The target is a MOSC domain-containing protein from Actinomycetota.

Target sequence: MPTVARFNVTPVKSTALHHPDHIRVERSGVVGNRDFFFLDENGKLFGGSKLGPLVRIHAEHDEQTDSLRLSFPDGVAVSGSAAGDGEALEVDFWGRRVIVRVVEGPWTEHLSRFAGRDLRLVRVERPGDGNDVRPITLVSLASVEELARQGGMGSPLDPRRFRMTIELAGLAPHEEDRWSGRRVRVGDVALEVVEPVPRCVVTTQDPSTGERDFPTLSVIKRYRGVSDDGDLLFGVYASVEEPGTVRVGDPLILD

Starting minibinder sequence: MFKVKDFDKDVYYDVYEYLYDKNRDLVDEIEDKHGYFGEGYSAKEKLEVLVKFYPDELEEFLKEQ

In silico complex, binder last:
């Protein structure tokens, strides 16, 4: 029986992951997940593919007070209003045009010093616009264990390098790849599994430090091959058919 | 002159990974000029940009294979 093992969410794209014991899922995605992200000095999306160490920043969004706290690895922690009172911008997000508002706060100077370039924090106007492609991603822990074995590791590989919304226990390696087009129920939520996820350089980075420490892409290519478009596939995207709450330990039921 | 069909699909992503590791400034330039060379596009689409606009960088990649 497959079950939910862990959730991975963060209010700010590319920053340290949180692992709540439950999540609220809407059609737009997980409530509170990826509502914020960074732009560089040219107004371009800036994330972990460009600077892996962003995972060392811990972000906490208090929705009742609408405040955001950023904690940096040098011990600095700053809080301020998360209200998007600033400039409205239209930005390119993976080929989508999304509307964001600049969130100025006490973090702006320290964030830019951390990154070695000017960064701005922005907040999406519409929930879900900060998700990469689909509102939910799923990965089997068995798939990550197989990847580690194929890569010659004598110890477990941290699944968080994939930054997948839901980690699942109780499956065979890569079993989720066969779910495309099928409906699954997990807790109160119904999902449609859409397609496998093409993976990028972020998966080669340690999820705590952001430093490249495992040749994830080369290993995937060696034992799983490439798609017709040359992509390296691992884990699956899903859309939300029925909103609801999911808890750690909830069973996943394939329709 | 290179064409996408001159490459096996097995190496499409290797070209991107080569550039990402060796010349991050070029990756940023490509994204500024062409809008494709980021995450969210297929490895084939990225190679289409490279064969059209960056043949010298492709030649360098091939020499190191």
């Amino acid at each position: 029986m497959p079950t939910v093992a862990r959730f991975n969410v963060t209010p700010v794209k590319s920053t340290a992951l949180h692992h709540p014991d439950h999540i609220r899922v809407e059609r737009s995605g997980v409530v509170g997940n990826r509502d914020f992200f960074f732009l560089d000095e040219n107004g371009k999306l800036f994330g972990g593919s460009k600077l892996g160490p962003l995972v060392r920043i811990h972000a906490e969004h208090d929705e009742q007070t609408d405040s955001l706290r950023l904690s940096f690895p040098d011990g600095v922690a700053v809080s301020g209003s998360a209200a998007g009172d600033g400039e409205a911008l239209e930005v390119d997000f993976w080929g989508r045009r999304v509307i964001v508002r600049v969130v100025e706060g006490p973090w702006t100077e320290h964030l830019s010093r951390f990154a070695g370039r000017d960064l701005r924090l922005v907040r999406v106007e519409r929930p879900g616009d900060g998700n990469d492609v689909r509102p939910i991603t799923l990965v089997s822990l068995a798939s990550v264990e197989e990847l580690a074995r194929q890569g010659g590791m004598g110890s477990p590989l941290d699944p968080r390098r994939f930054r997948m919304t839901i980690e699942l226990a109780g499956l065979a390696p890569h079993e989720e790849d066969r779910w495309s087009g099928r409906r699954v129920r997990v807790g109160d939520v119904a999902l449609e599994v859409v397609e496998p996820v093409p993976r990028c350089v972020v998966t080669t980075q340690d999820p705590s430090t952001g430093e490249r420490d495992f040749p994830t892409l080369s290993v995937i290519k060696r034992y799983r091959g490439v798609s017709d478009d040359g992509d390296l596939l691992f884990g699956v995207y899903a859309s939300v058919e029925e909103p609801g709450t999911v808890r750690v330990g909830d069973p996943l039921i394939l329709d | 002159m290179f064409k996408v069909k001159d490459f096996d699909k097995d190496v499409y992503y290797d070209v991107y990974e080569y550039l990402y590791d060796k010349n991050r400034d070029l990756v940023d330039e490509i994204e500024d000029k062409h809008g494709y060379f980021g995450e969210g596009y297929s490895a084939k689409e990225k190679l289409e940009v490279l064969v059209k606009f960056y043949p010298d960088e492709l030649e360098e990649f091939l020499k190191e294979q």

All structures and binding effects described here are predictions; none has been measured.

The first design makes Glu39→Pro in a binder loop, where the glutamate hydrogen-bonds to target Ser49 and lies against Trp94 and Cys200. Introduced into the binder, the mutation improves the predicted affinity, and this design becomes the parent sequence. Pro39 keeps only the contact with target Trp94, so the contacts do not explain the gain; proline may stiffen the loop in a useful shape.

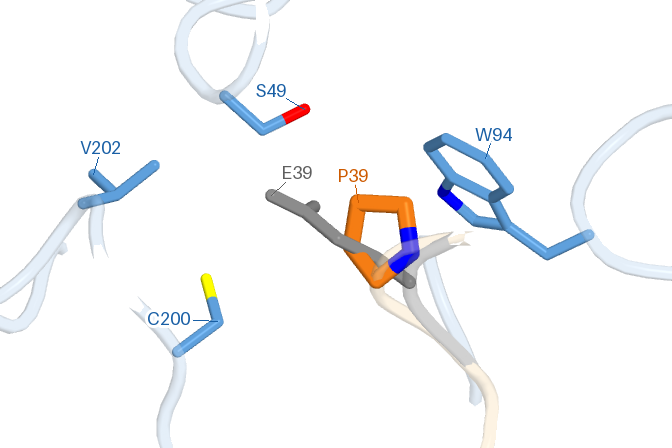
Glu39→Pro beside target Ser49, Trp94, Cys200 and Val202, with the old side chain gray, the new one orange and target residues blue. The close-ups each come from a single predicted structure, whose polar contacts are dashed; only those that persist from model to model count as bonds in the text.

Next, Asp28→Glu in binder helix 2 is paired with Ala43→Ile in helix 3. Asp28 rests against target Lys50, while Ala43 sits on target Gly230 and makes a backbone hydrogen bond to Asp231. The pair is predicted to make a far worse binder and is dropped. No reliable complex emerges, so this design cannot tell us which mutation is responsible.

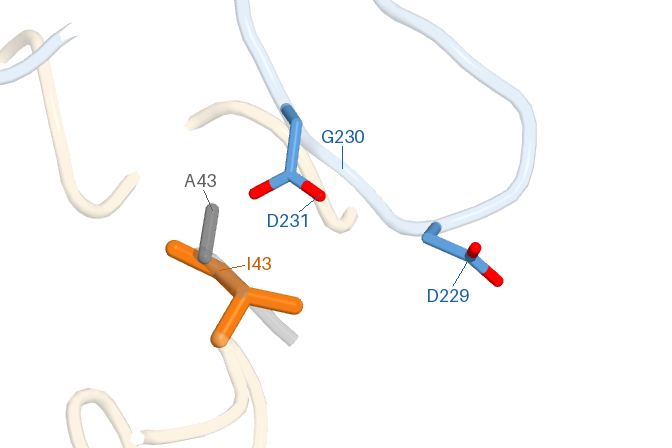
Ala43→Ile with target Asp229, Gly230 and Asp231.

Asp14→Asn changes a helix 1 residue that forms a salt bridge with target Lys221. The binder with Asn14 is computed to be a much weaker hit than the parent sequence, so Asp14 stays. Its placement on the target is uncertain, but asparagine is nearly the same size as aspartate, which suggests that the negative charge is what matters.

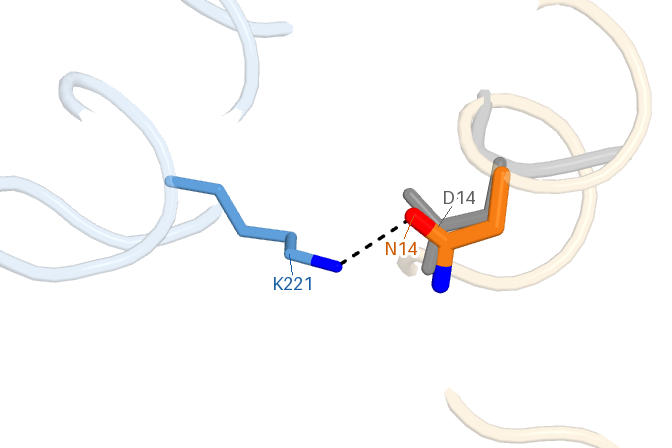
Asp14→Asn with target Lys221.

One turn earlier, Asp10→Glu lengthens a residue whose backbone hydrogen-bonds to the same target lysine. With this mutation the modelled interaction is undermined, and the parent sequence stands. Glu10 makes the same backbone bond, leaving no evident cause in the contacts.

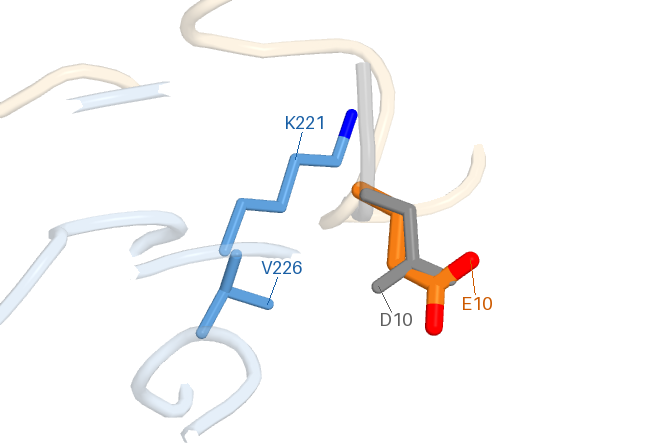
Asp10→Glu with target Lys221 and Val226.

Lys9→Phe and Ser42→Tyr come together. In helix 1, Lys9 lies along target Val226 and pairs with the charge of Asp228; in the binder loop, Ser42 only grazes target Asp229 and Asp231. These mutations severely compromise the predicted affinity, and neither is kept. There is no trustworthy bound structure to inspect. Losing a salt bridge or crowding an acidic target loop with aromatic rings could each be costly.

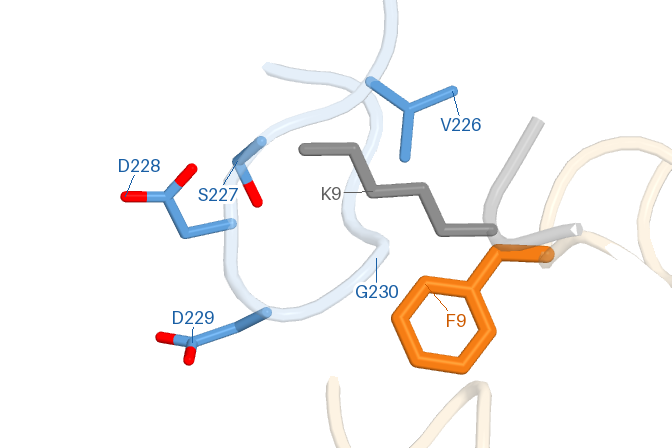
Lys9→Phe beside the target loop from Val226 to Gly230.

Tyr20→Trp enlarges a helix 1 ring that touches target Val201 and hydrogen-bonds to the backbone of Ser49. The prediction is a worse binder, so the tyrosine remains. Trp20 contacts target Ser49, Lys50 and Val201 but lacks the hydrogen bond. A well-placed hydroxyl seems to be worth more here than extra aromatic surface.

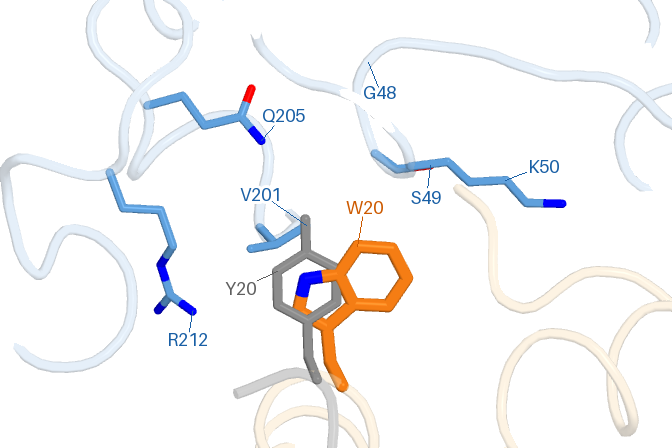
Tyr20→Trp among target residues including Ser49, Lys50, Val201 and Arg212.

Another design combines Arg24→Lys in helix 2 with Gly38→Ser in the loop. Arg24 hydrogen-bonds to the backbone of target Lys50, and Gly38 just brushes target Trp94. This binder is predicted to be a stronger hit than the parent sequence, and both mutations are carried forward. Lys24 keeps the hydrogen bond and also settles against Lys50, while Ser38 meets Trp94 more fully. Elsewhere, binder Glu17 gains contact with target Leu217, and binder Tyr20 with target Arg212. The fit may be closer overall, though neither mutation can be credited separately.

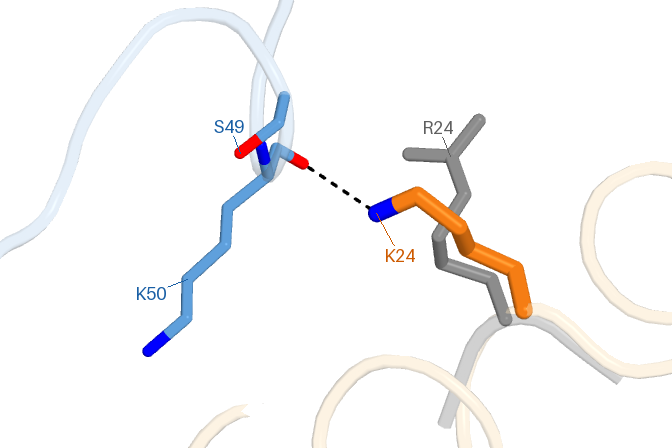
Arg24→Lys with target Ser49 and Lys50.

Asp10→Glu is now tried on this parent sequence, where the Asp10 backbone still bonds to target Lys221. This time the computed interaction is reinforced, and Glu10 is adopted. Its own contact is unchanged, but binder Tyr16 now reaches target Val201. Only Lys24 and Ser38 distinguish this background from the earlier one, so the effect may depend on how they seat the binder. The reversal could also reflect variability in the prediction.

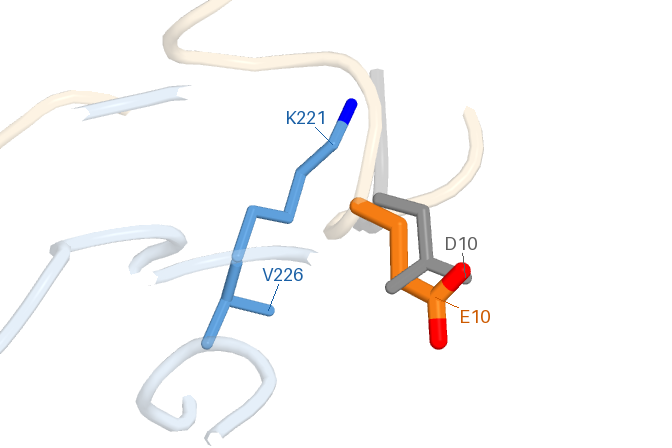
Asp10→Glu near target Lys221 and Val226.

Asp28→Glu is then made alone, at a position that now only skims target Lys50. It sharply lowers the predicted affinity and is discarded. Glu28 contacts Lys50 and forms a salt bridge with target Arg117, but it also approaches the negative charge of target Asp40, and binder Tyr13 loses its hydrogen bond to the backbone of target Val201. The repulsion and the lost bond probably outweigh the new ion pair. This mutation may also have been enough to spoil the earlier design containing Ile43.

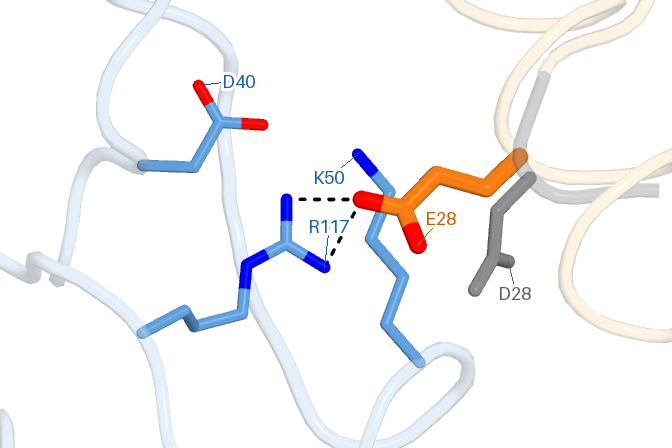
Asp28→Glu with target Asp40, Lys50 and Arg117.

Lys9→His is combined with Tyr41→Trp. Lys9 still engages target Val226 and Asp228, while Tyr41, in the binder loop, leans on target Trp94 and hydrogen-bonds to the backbone of Gly95. The expected result is a far poorer binder, and both original residues stay. The complex cannot be modelled with confidence. A mostly neutral histidine would be unlikely to keep the salt bridge, and tryptophan lacks the tyrosine hydroxyl, but the two effects cannot be separated.

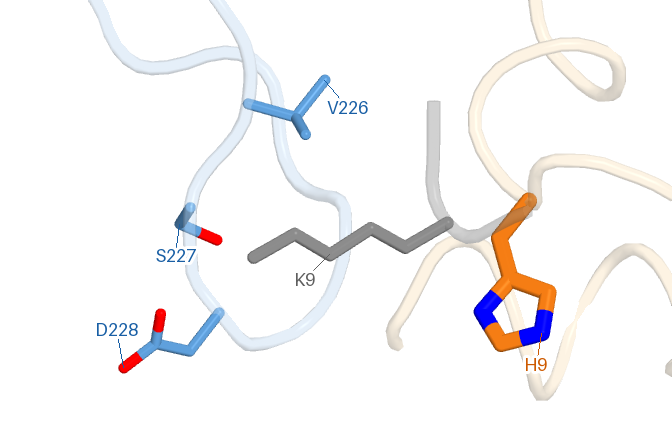
Lys9→His with target Val226, Ser227 and Asp228.

The next pair is Tyr12→Phe and Gly35→Arg. Tyr12, in helix 1, covers target Asp229 and Gly230, whereas Gly35, in the loop, has no consistent partner on the target. The binder carrying both is computed to be a stronger hit and becomes the parent sequence. Phe12 preserves the ring's contacts, and Arg35 adds a salt bridge to target Asp92. That bridge is a tempting explanation, although removing the hydroxyl at position 12 may contribute too.

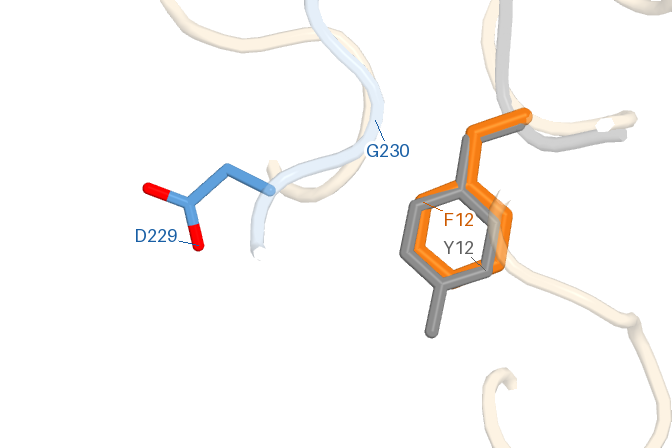
Tyr12→Phe with target Asp229 and Gly230.

Ala43→Tyr puts a large ring on the helix 3 residue that touches target Gly230 and bonds through its backbone to Asp231. The predicted interaction is essentially undisturbed, and the parent sequence keeps alanine. Tyr43 retains both contacts. Binder Glu17 gains a hydrogen bond to target Ser218 but gives up Arg212 and Leu217, and binder Tyr13 loses its bond to target Val201. The ring appears to be accommodated by a rearrangement that brings no net benefit.

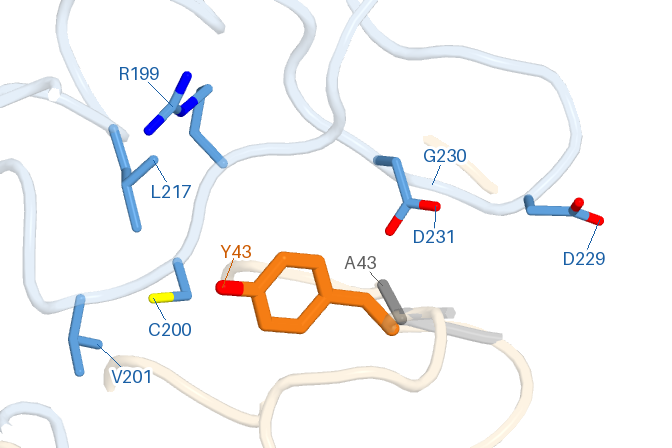
Ala43→Tyr among target residues including Val201, Leu217, Gly230 and Asp231.

Pro39→Arg replaces the loop proline that rests on target Trp94. In this binder the modelled affinity is badly compromised, so proline is retained. Arg39 still touches Trp94, but distant contacts shift. Binder Glu10 loses its backbone bond to target Lys221, and binder Phe12 leaves target Asp229 and Gly230. Instead, binder Glu10, Tyr13 and Asp28 pick up target Val226, Asp231 and Lys50, respectively. Proline has now outperformed flexible residues of either charge, consistent with a role in holding the loop and thereby positioning the binder.

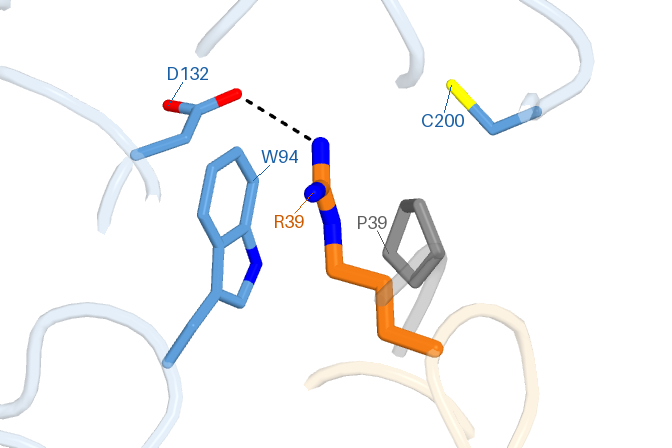
Pro39→Arg with target Trp94, Asp132 and Cys200, the old binder superimposed on the new pose.

Val15→Ser alters a helix 1 residue that makes no persistent contact with the target. The prediction points to a much worse binder, and valine stays. No well-defined binding mode is found, so the contacts offer no explanation. Val15 may support the binder's own hydrophobic core, which a small polar serine would weaken.

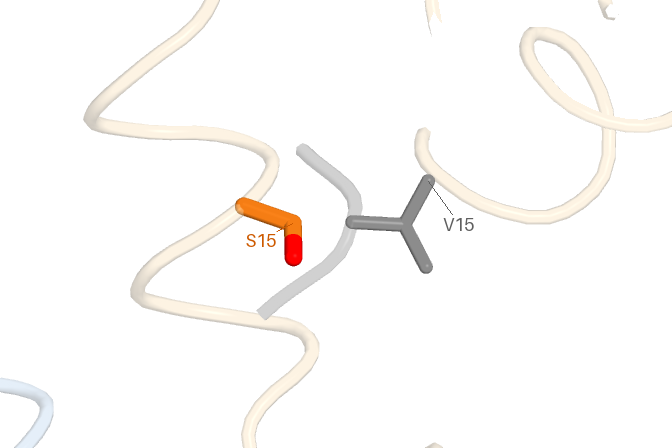
Val15→Ser, with no target residue near enough to be drawn.

Tyr41→Arg exchanges the ring that lies on target Trp94 and bonds to the Gly95 backbone for a flexible, positive side chain. The binder with Arg41 is predicted to be a far weaker hit than the parent sequence and is set aside. Arg41 loses both contacts and makes only a glancing one with target Asp231. Binder Phe12 lets go of target Gly230, and binder Tyr20 loses its packing against target Ser49. Binder Tyr13 moves its hydrogen bond from the backbone of target Val201 to that of Arg199. Tyr41 therefore looks like an anchor whose removal lets the wider interface slip.

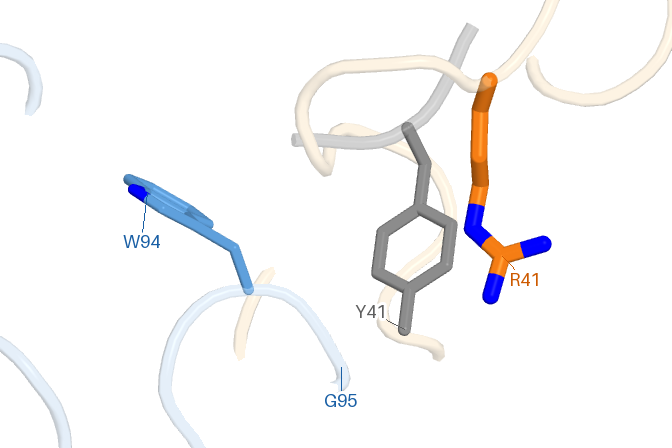
Tyr41→Arg with target Trp94 and Gly95.

The best design overall carries Asp10→Glu, Tyr12→Phe, Arg24→Lys, Gly35→Arg, Gly38→Ser and Glu39→Pro. It is predicted to bind far better than the starting sequence, and its interface is modelled with confidence.

Final sequence: MFKVKDFDKEVFYDVYEYLYDKNKDLVDEIEDKHRYFSPGYSAKEKLEVLVKFYPDELEEFLKEQ

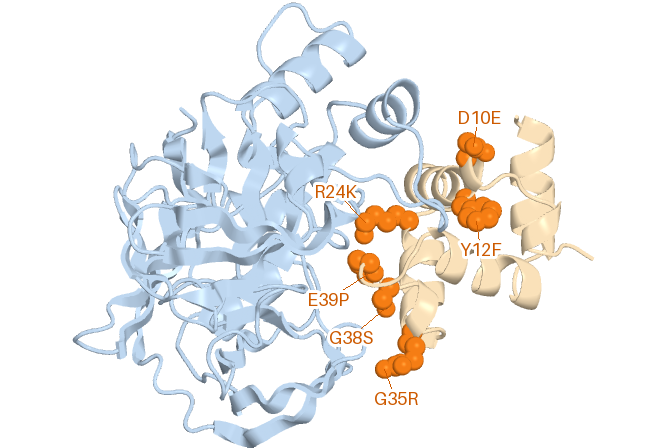
The final complex, with the target pale blue, the binder pale orange and the side chains that differ from the start as orange spheres.

Against this target, the predictions favor a binder whose first helix combines aromatic rings with complementary charges. Phe12 covers target Asp229 and Gly230, while binder Tyr13, Tyr16 and Tyr20 gather around target Val201, with Tyr13 also meeting target Leu217 and Leu232. Position 20 prefers tyrosine to tryptophan, probably for its bond to target Ser49. Binder Lys9 pairs with target Asp228, Asp14 with target Lys221, and Glu17 and Asp21 with target Arg212. Of these charges, only Asp14 is tested in isolation.

In the binder loop, the predictions favor a rigid Pro39 and an aromatic, hydrogen-bonding Tyr41 against target Trp94. Positive side chains at position 35, facing target Asp92, and position 24, facing the backbone of target Lys50, belong to improved designs, though each arrives with a second mutation. Binder Ala43 and Lys44 hold the target's Asp229–Asp231 stretch partly through their backbones, and position 43 gains nothing from tyrosine.

The changes to avoid, on these predictions, are neutralizing position 14, lengthening the acid at 28 toward target Asp40, putting arginine at 39 or 41, and replacing the hydrophobic Val15 with a small polar residue, even though it has no steady contact with the target.